# Nanobody Edits Against Aspartate 1-Decarboxylase

Target, aspartate 1-decarboxylase from Bacteria: MLRAFLRSKIHRATVTHVDVEYEGSLSLDEDLMTAAGLWPFERIDVWNVSNGERFSTYIIRGEKGSRQVGVYGAAGRKVKVGDIIIIAAYAYLEDDEVEFFTPKIVLMEEGNRIGRVK

Starting nanobody, the first baseline (each chain is numbered sequentially): QVQLVESGGGLVQPRGSLRLSCAASGFDRPALFNSWYRQAPGKEREMVSTISGDGGFINYSDSVKGRFTISRDNAKNTVYLHMNSLKPEDTAVYYCNAWQFGESPWGQGTQVTVSS

The predicted pose of the binder on its target:
Amino acid sequence: MLRAFLRSKIHRATVTHVDVEYEGSLSLDEDLMTAAGLWPFERIDVWNVSNGERFSTYIIRGEKGSRQVGVYGAAGRKVKVGDIIIIAAYAYLEDDEVEFFTPKIVLMEEGNRIGRVK
Amino acid sequence: QVQLVESGGGLVQPRGSLRLSCAASGFDRPALFNSWYRQAPGKEREMVSTISGDGGFINYSDSVKGRFTISRDNAKNTVYLHMNSLKPEDTAVYYCNAWQFGESPWGQGTQVTVSS
């Protein structure tokens, strides 16, 4: 039986740009992607701490070191620049994989600097 | 074909000022993000400052915050980096970058040298 488990979370990133005129996606600084173990086109869930909205989208790679977190397309209607968000990704695990699985958690600091990774 | 051209580099004394310009051509819309990066000899390229296409978000590296200011003039398709209180450790080649929904063109760079 496959069960969905949290694989990765970026906790309290700041939205840096919104543009509803582009295809629905979220751009993420490549350094953040590496720290969180996230890949381009990977499905993510986003939870907006600032307004309570939730949505799903996929990642596009932002320039390494830019600290960008951009939200595009229809998802842009659920955020504003400056909003604080949580980004989560899930893995599907068999029962025998659960015991040894540990999610990766990235805690953000001001300006989308990477803080603690656990 | 999109193109970015940096200008405004040069030799300057400590505590001096320079303004770098990054002229963009071939873009149909303003880039979603514009950035200045720098690379000193023997070091990795590092972000200096990033500005969103509407100017609503600006970020600076800790090493330049309070001394450098990024701005944009969309009518001229130009991004600026005003550098004040320059230090010898600011010596580097400065590159401008535009990020346009996955595409990320770079300029050729402009040298900034701060004499000791």

Every structure and every binding outcome described here comes from a structure prediction model; none was measured in a laboratory.

## 1. Phe33Val and Ser52Ile

Q: Phe33 lies in CDR1 of the binder and Ser52 in CDR2. What happens when Phe33Val and Ser52Ile are made together?

A: The mutant scores far below the baseline in the prediction, so the baseline stays as it is. In the baseline, Phe33 packs against the target's Thr16, His17 and Gln68, while Ser52 rests on His17. The mutant has no reliably placed pose, so its new contacts cannot be read. Valine is smaller than phenylalanine and may fill this site less well, but the two edits cannot be separated.

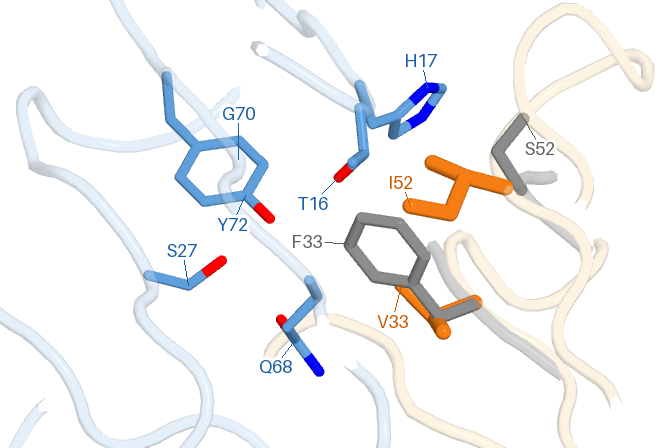
Phe33Val and Ser52Ile, with the mutant laid onto the earlier design's pose: old side chains gray, new ones orange, and target residues, including Thr16, His17 and Gln68, blue. In every panel, a dashed line is a polar contact in that particular model; the text goes by what most predictions agree on, which may be fewer bonds.

## 2. Leu32Pro, Phe33Leu and Gly56Phe

Q: This mutant changes two neighbors in CDR1, Leu32Pro and Phe33Leu, and adds Gly56Phe in CDR2. How does it compare with the baseline?

A: It is predicted to bind more weakly, and the baseline is kept. Leu32 packs on the target's His17, Asp19, Tyr22 and Tyr72; Pro32 keeps only His17. Leu33 holds His17 and Gln68 but not Thr16, and Phe56 packs on Val81, which glycine only grazes. The binder's Ser52 and Asp54 both lose His17. The small gain at Val81 probably does not repay the contacts lost around His17 and Tyr72, though no single edit can be blamed.

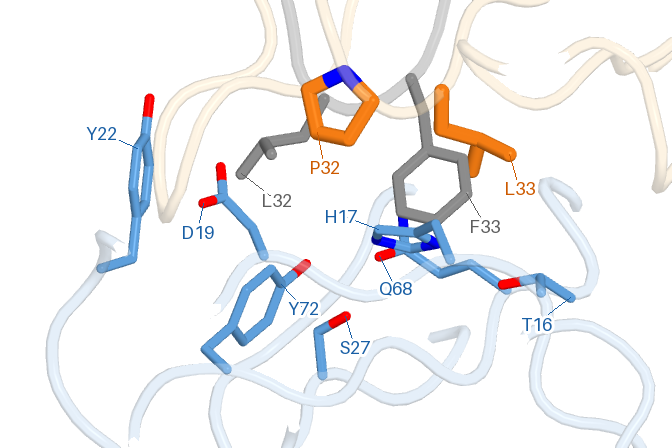
Close-up of Phe33Leu and Leu32Pro, with target residues including His17, Asp19, Tyr22 and Tyr72.

## 3. Leu32Phe

Q: Leu32 in CDR1 touches four target residues. What does the single edit Leu32Phe do?

A: The mutant comes out behind in the prediction, and the baseline does not change. Phe32 packs on the same four residues as leucine did: His17, Asp19, Tyr22 and Tyr72. The losses are elsewhere on the binder: Ser52 and Asp54 no longer reach His17, and Gln100 gives up its hydrogen bond to Tyr22. One inference is that the bulkier ring fits only at the expense of its surroundings.

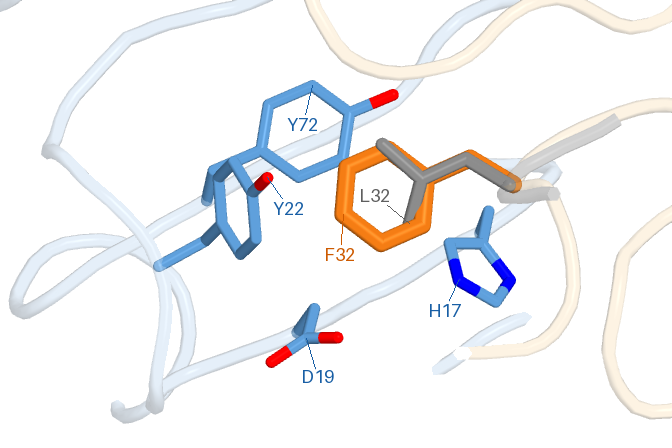
Close-up of Leu32Phe, with target residues His17, Asp19, Tyr22 and Tyr72.

## 4. Phe33Leu

Q: Phe33Leu now stands alone, with Leu32 and Gly56 untouched. Where does this mutant land?

A: It scores above the baseline in the prediction and becomes the new baseline, so Leu33 is carried forward. Leu33 still packs on the target's His17 and Gln68 but lets go of Thr16. The binder's Tyr37 also loses its packing on Glu63, and Ser52 and Asp54 lose theirs on His17. The listed contacts only shrink, so they do not explain the gain; a better fit of the smaller, still apolar side chain is possible but not shown.

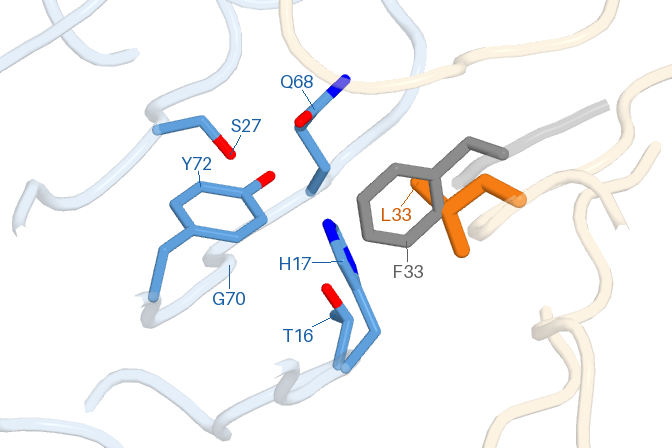
Close-up of Phe33Leu, with target residues including Thr16, His17, Gln68 and Tyr72.

## 5. Ser52Asn and Gln100Asn

Q: Two polar residues are exchanged for asparagine: Ser52Asn in CDR2 and Gln100Asn in CDR3. Does the pair change the prediction?

A: The pair is favored by the calculation, and both edits join the baseline. Ser52 only grazes the target's Thr16, whereas the side chain of Asn52 hydrogen-bonds to Thr16's backbone. Asn100 keeps the hydrogen bond to Tyr22 that Gln100 made. The backbone of the binder's Tyr60 also gains a hydrogen bond to Arg67. The longer polar side chain at position 52 is a plausible source of the gain, but the edits were not tested apart.

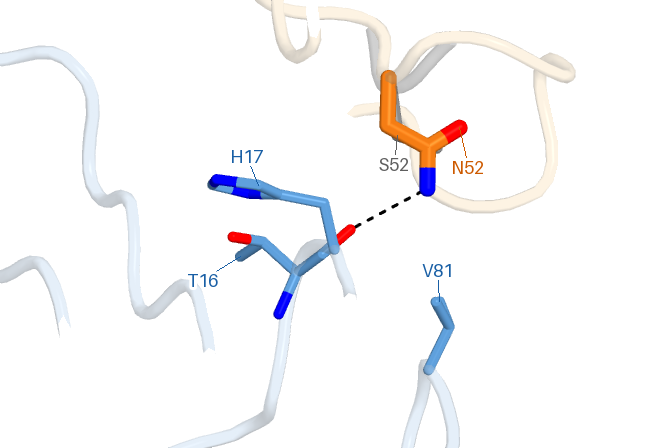
Close-up of Ser52Asn, with target residues Thr16, His17 and Val81.

## 6. Trp99Phe, Asn100Leu and Phe101Leu

Q: Three consecutive CDR3 residues change at once: Trp99Phe, Asn100Leu and Phe101Leu. How does the mutant fare?

A: It is predicted to bind far more weakly, and the baseline stands. Trp99 packs on the target's Ser27, Ile60, Gly62, Glu63, Gln68 and Tyr72, of which Phe99 retains Ser27 alone. Leu100 has no steady contact where Asn100 bonded to Tyr22, and Leu101 keeps Tyr22 and Tyr72 but drops Glu23 and Ile60. The likeliest reading is a broad loss of aromatic packing and polar contact, shared among the three edits.

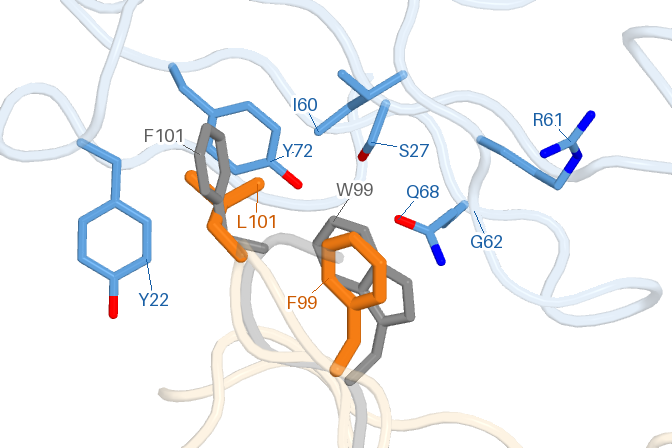
Close-up of Trp99Phe and Phe101Leu, with target residues including Tyr22, Ser27, Ile60, Gln68 and Tyr72.

## 7. Leu32Asn, Asn59Ser and Phe101Pro

Q: One edit falls in each binding loop: Leu32Asn in CDR1, Asn59Ser in CDR2 and Phe101Pro in CDR3. What does the combination do?

A: The mutant comes out ahead in the prediction, and all three edits enter the baseline. Asn32 gives up Tyr22 and Tyr72 but packs on His17 and Asp19 and hydrogen-bonds to Asp19. Ser59 keeps its predecessor's contacts with Arg67 and Gly111, and Pro101 still packs on Tyr22, Ile60 and Tyr72. Nearby, the binder's Thr50 gains Ser66, Phe57 gains Gly111, and Asn100 packs on Tyr22. A polar partner for Asp19 may help, but the credit belongs to the set.

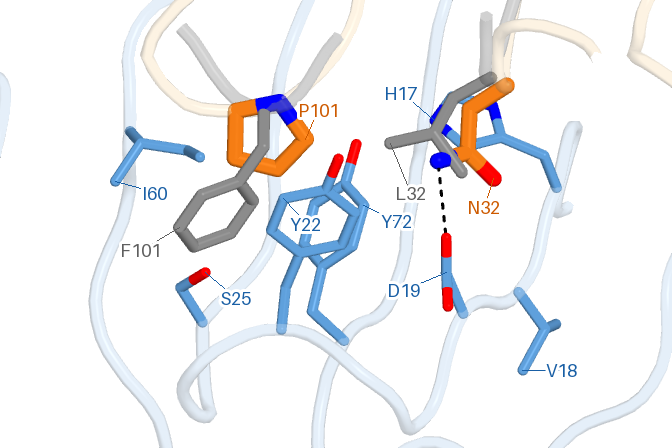
Close-up of Leu32Asn and Phe101Pro, with target residues including His17, Asp19, Tyr22, Ile60 and Tyr72.

## 8. Asn32Pro, Ser59Asn and Pro101Ile

Q: The same three positions change again, through Asn32Pro, Ser59Asn and Pro101Ile. Where does this mutant stand?

A: It scores far below the baseline in the prediction and is set aside. Pro32 still packs on the target's His17 but loses both the packing and the hydrogen bond to Asp19. Asn59 keeps the contacts serine had, while Ile101 drops Ile60. The binder's Thr50 and Phe57 also lose their packing on Ser66 and Gly111. Proline has no polar side chain to offer Asp19, which may be part of the cost.

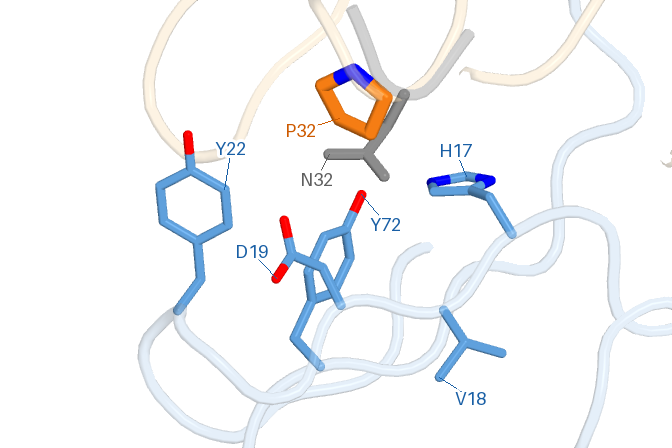
Close-up of Asn32Pro, with target residues including His17, Asp19, Tyr22 and Tyr72.

## 9. Leu33Tyr and Ser59Asn

Q: Leu33Tyr puts a larger, partly polar ring in CDR1, and Ser59Asn accompanies it in CDR2. What is the result?

A: The mutant is disfavored by the calculation, so the baseline remains. Tyr33 actually gains contacts: it packs on the target's Thr16, His17 and Gln68 and hydrogen-bonds to Thr16 and to the backbones of His17 and Gly70. Asn59, however, loses Gly111, and three other binder residues retreat: Tyr37 and Thr50 lose hydrogen bonds to Ser66's backbone, and Met47 loses Arg67. Perhaps the bulkier side chain gains local contacts at the price of those around it.

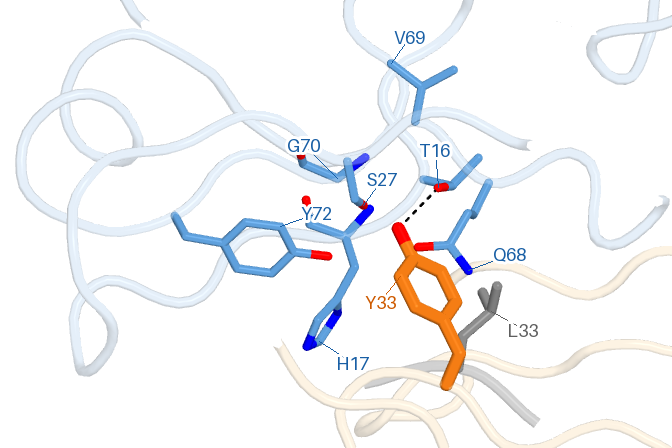
Close-up of Leu33Tyr, with target residues including Thr16, His17, Gln68 and Gly70.

## 10. Leu33Phe, Trp99Phe and Pro101Met

Q: What if Leu33Phe in CDR1 is joined by Trp99Phe and Pro101Met in CDR3?

A: The mutant is predicted to bind more weakly, and the baseline is unchanged. Phe33 packs on the target's Thr16, His17, Ser66 and Gln68; Phe99 keeps tryptophan's contacts and adds Ile60; Met101 adds Glu23. Against this, the binder's Thr50 loses its hydrogen bond to Ser66's backbone, Asn32 its packing on Asp19, and Phe57 its packing on Thr14. The edited positions look well occupied, so the contacts explain the drop only in part.

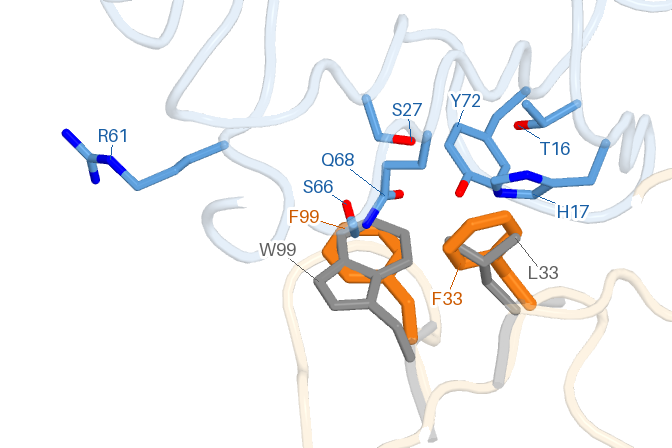
Close-up of Trp99Phe and Leu33Phe, with target residues including Thr16, His17, Ser27, Ser66, Gln68 and Tyr72.

## 11. Ser35Lys

Q: Ser35, in CDR1, only brushes the target's Ser66. How does the single edit Ser35Lys perform?

A: It comes out far behind in the prediction, and serine stays. Lys35 forms a salt bridge with the target's Glu63, as opposite charges would suggest. Yet the binder's Tyr37 and Thr50 lose their hydrogen bonds to Ser66's backbone, and Met47 loses its packing on Arg67. The long, charged side chain probably disturbs this tight area more than the salt bridge repays.

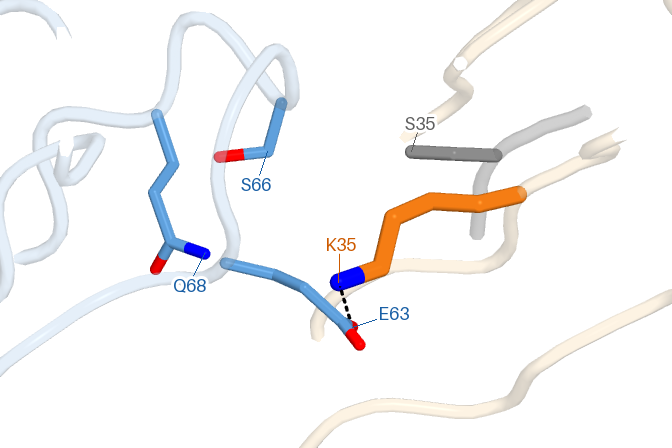
Close-up of Ser35Lys, with target residues Glu63, Ser66 and Gln68.

## 12. Ser35His and Asn100Arg

Q: Here Ser35His in CDR1 is paired with Asn100Arg in CDR3. Does the pair hold up?

A: The pair is strongly disfavored by the calculation, and neither edit is kept. His35 packs on the target's Ser66, but Arg100 only skims Tyr22, where Asn100 packed. The binder's Asn32 loses its packing on Asp19, and Thr50 loses Ser66. Extra bulk at both positions may be poorly accommodated, though their shares of the loss are unknown.

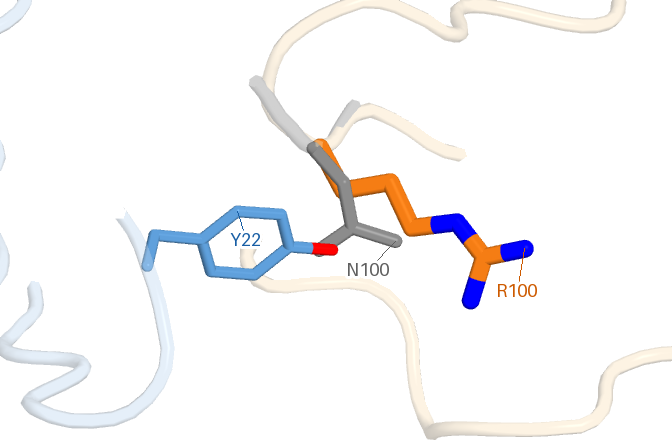
Close-up of Asn100Arg, with target residue Tyr22.

## 13. Leu33Asp and Ser35Ile

Q: Two CDR1 edits reverse the local character: Leu33Asp makes an apolar site acidic, and Ser35Ile makes a polar one apolar. What follows?

A: The mutant scores far below the baseline in the prediction, which therefore stays. Leu33 packs on the target's His17 and Gln68, whereas Asp33 makes only glancing contact there and at Thr16. Ile35 packs on Ser66. Meanwhile the binder's Asn32 loses both its contacts with Asp19, and Thr50 its hydrogen bond to Ser66's backbone. A second acid near Asp19 may be unwelcome, but Ser35Ile could also contribute.

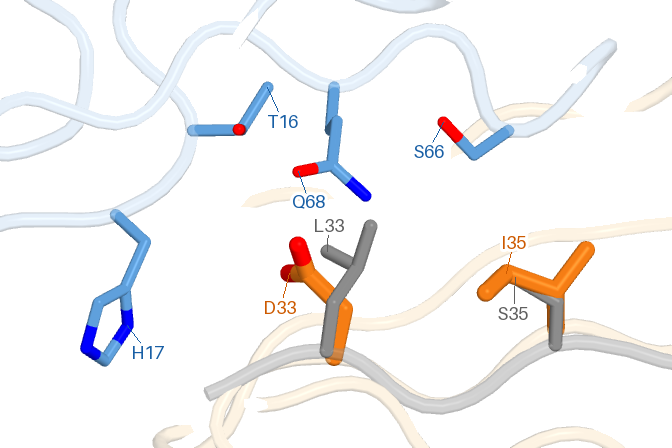
Close-up of Leu33Asp and Ser35Ile, with target residues Thr16, His17, Ser66 and Gln68.

## 14. Leu33Phe and Ser59Arg

Q: Leu33Phe appears again in CDR1, this time beside Ser59Arg in CDR2. How does the mutant compare?

A: It is predicted to bind far more weakly, and the baseline holds. Ser59 hydrogen-bonds to the target's Arg67 and to the backbone of Gly111, on which it also packs. No dependable pose is available for the mutant, so what replaces those contacts is unknown. Placing arginine beside the target's Arg67 brings like charges together, a possible cause that this pair of edits cannot isolate.

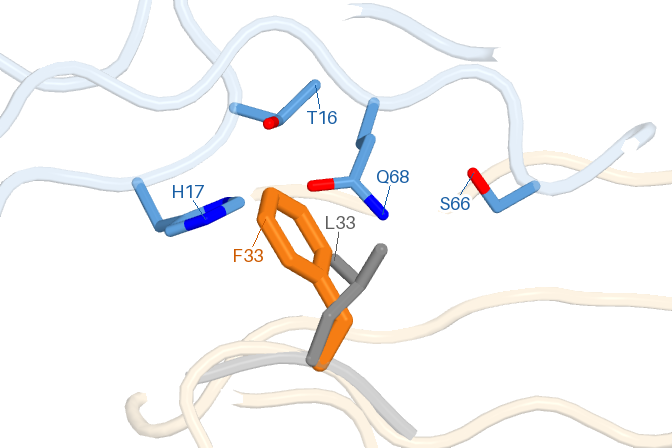
Close-up of Leu33Phe, with the mutant laid onto the earlier design's pose and target residues Thr16, His17, Ser66 and Gln68.

## 15. Glu103Leu

Q: Glu103 belongs to CDR3 and has no steady contact with the target. What does Glu103Leu change?

A: Almost nothing: the mutant scores level with the baseline in the prediction, and the baseline is retained. Leu103 makes no steady contact either. Swapping an acid for an apolar side chain probably matters little here because the position lies away from the target.

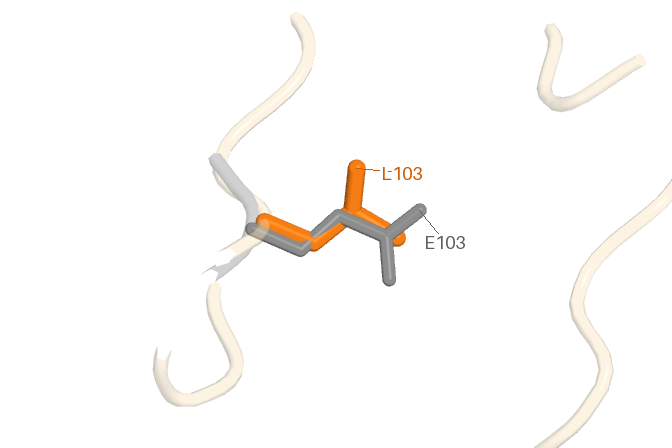
Close-up of Glu103Leu, where no target residue is close enough to be drawn.

## 16. Arg29Thr and Trp99Thr

Q: Arg29Thr in CDR1 and Trp99Thr in CDR3 put a small side chain in place of two large ones. What is the effect?

A: The mutant comes out behind in the prediction, leaving the baseline in place. Arg29 forms a salt bridge with the target's Asp19 and packs on Glu21; Thr29 has no steady contact. Trp99 packs on Ser27, Gly62, Gln68 and Tyr72, while Thr99 merely grazes His17, Gln68 and Tyr72. The binder's Asn32 also loses Asp19, and Asn100 loses Tyr22. Lost charge pairing and lost aromatic surface both fit the result, in unknown proportion.

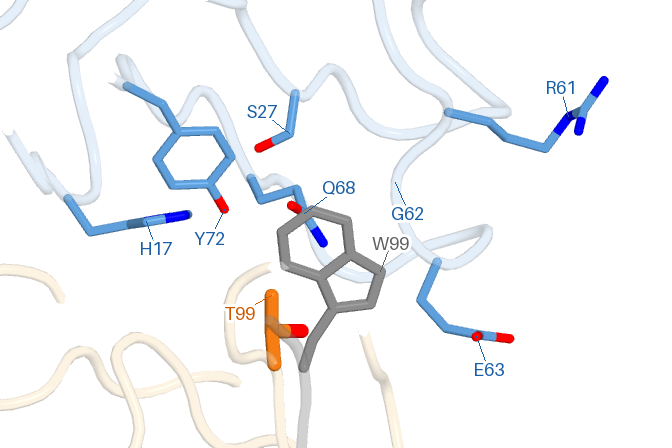
Close-up of Trp99Thr, with target residues including Ser27, Gly62, Gln68 and Tyr72.

## 17. Asn32Leu

Q: Asn32Leu restores the starting residue at this CDR1 position and changes nothing else. What does the calculation say?

A: It sees no real difference from the baseline, which keeps Asn32. Leu32 packs on the target's His17, Asp19, Tyr22 and Tyr72, but the hydrogen bond to Asp19 goes, as does the salt bridge from the binder's Arg29. Wider apolar packing may roughly offset the lost polar contacts.

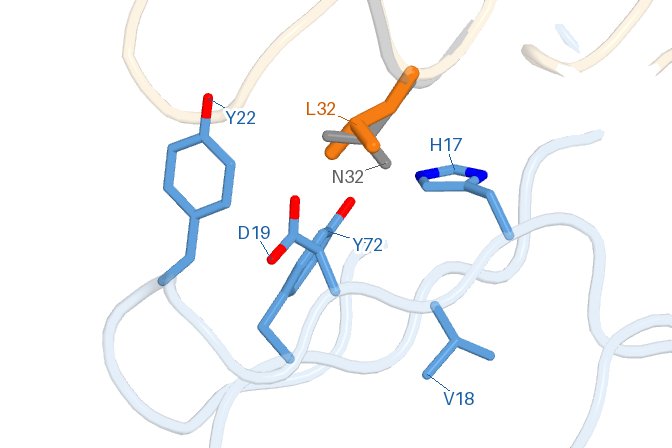
Close-up of Asn32Leu, with target residues including His17, Asp19, Tyr22 and Tyr72.

## The best design

The overall best is the mutant from section 7, which carries Leu32Asn, Phe33Leu, Ser52Asn, Asn59Ser, Gln100Asn and Phe101Pro. It is predicted to bind far more tightly than the starting nanobody, and its interface is modelled with confidence.

Best design: QVQLVESGGGLVQPRGSLRLSCAASGFDRPANLNSWYRQAPGKEREMVSTINGDGGFISYSDSVKGRFTISRDNAKNTVYLHMNSLKPEDTAVYYCNAWNPGESPWGQGTQVTVSS

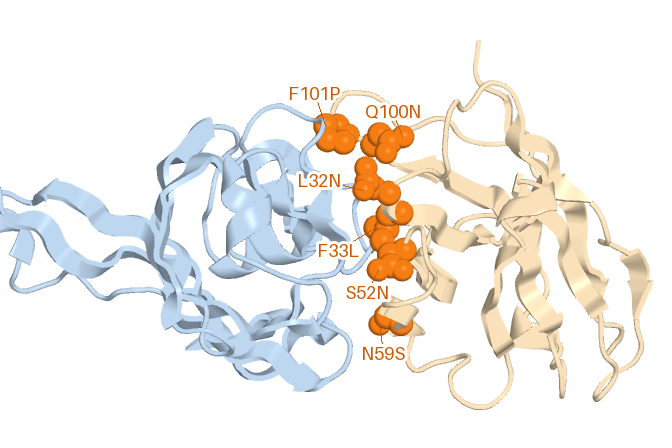
The whole final complex, with the target pale blue, the binder pale orange, and the side chains that differ from the start shown as orange spheres.

## What this target wants from a binder

At position 33, the predictions favor leucine, a medium-sized apolar side chain over the target's His17 and Gln68. Leucine beats phenylalanine in a direct comparison; valine, tyrosine and aspartate appear only in losing combinations. Position 32 tolerates asparagine or leucine about equally, while phenylalanine loses to leucine on its own and proline sits in two losing sets.

Position 99 seems to want tryptophan's broad aromatic surface against Ser27, Gly62, Gln68 and Tyr72, since every mutant that replaces it loses, always alongside other edits. Arg29 suits the acidic Asp19, with the same caution. Small polar side chains serve at 52, 59 and 100, facing Thr16, Arg67 with Gly111, and Tyr22. Proline at 101 is favored only as part of a set.

Position 35 is best left as serine: lysine fails alone, even with a salt bridge to Glu63, and histidine and isoleucine fail in company. Position 103 has little influence. Above all, the predictions favor edits that leave neighboring contacts intact, especially the hydrogen bonds from Tyr37 and Thr50 to the backbone of Ser66. A new contact alone is no guarantee of a better design.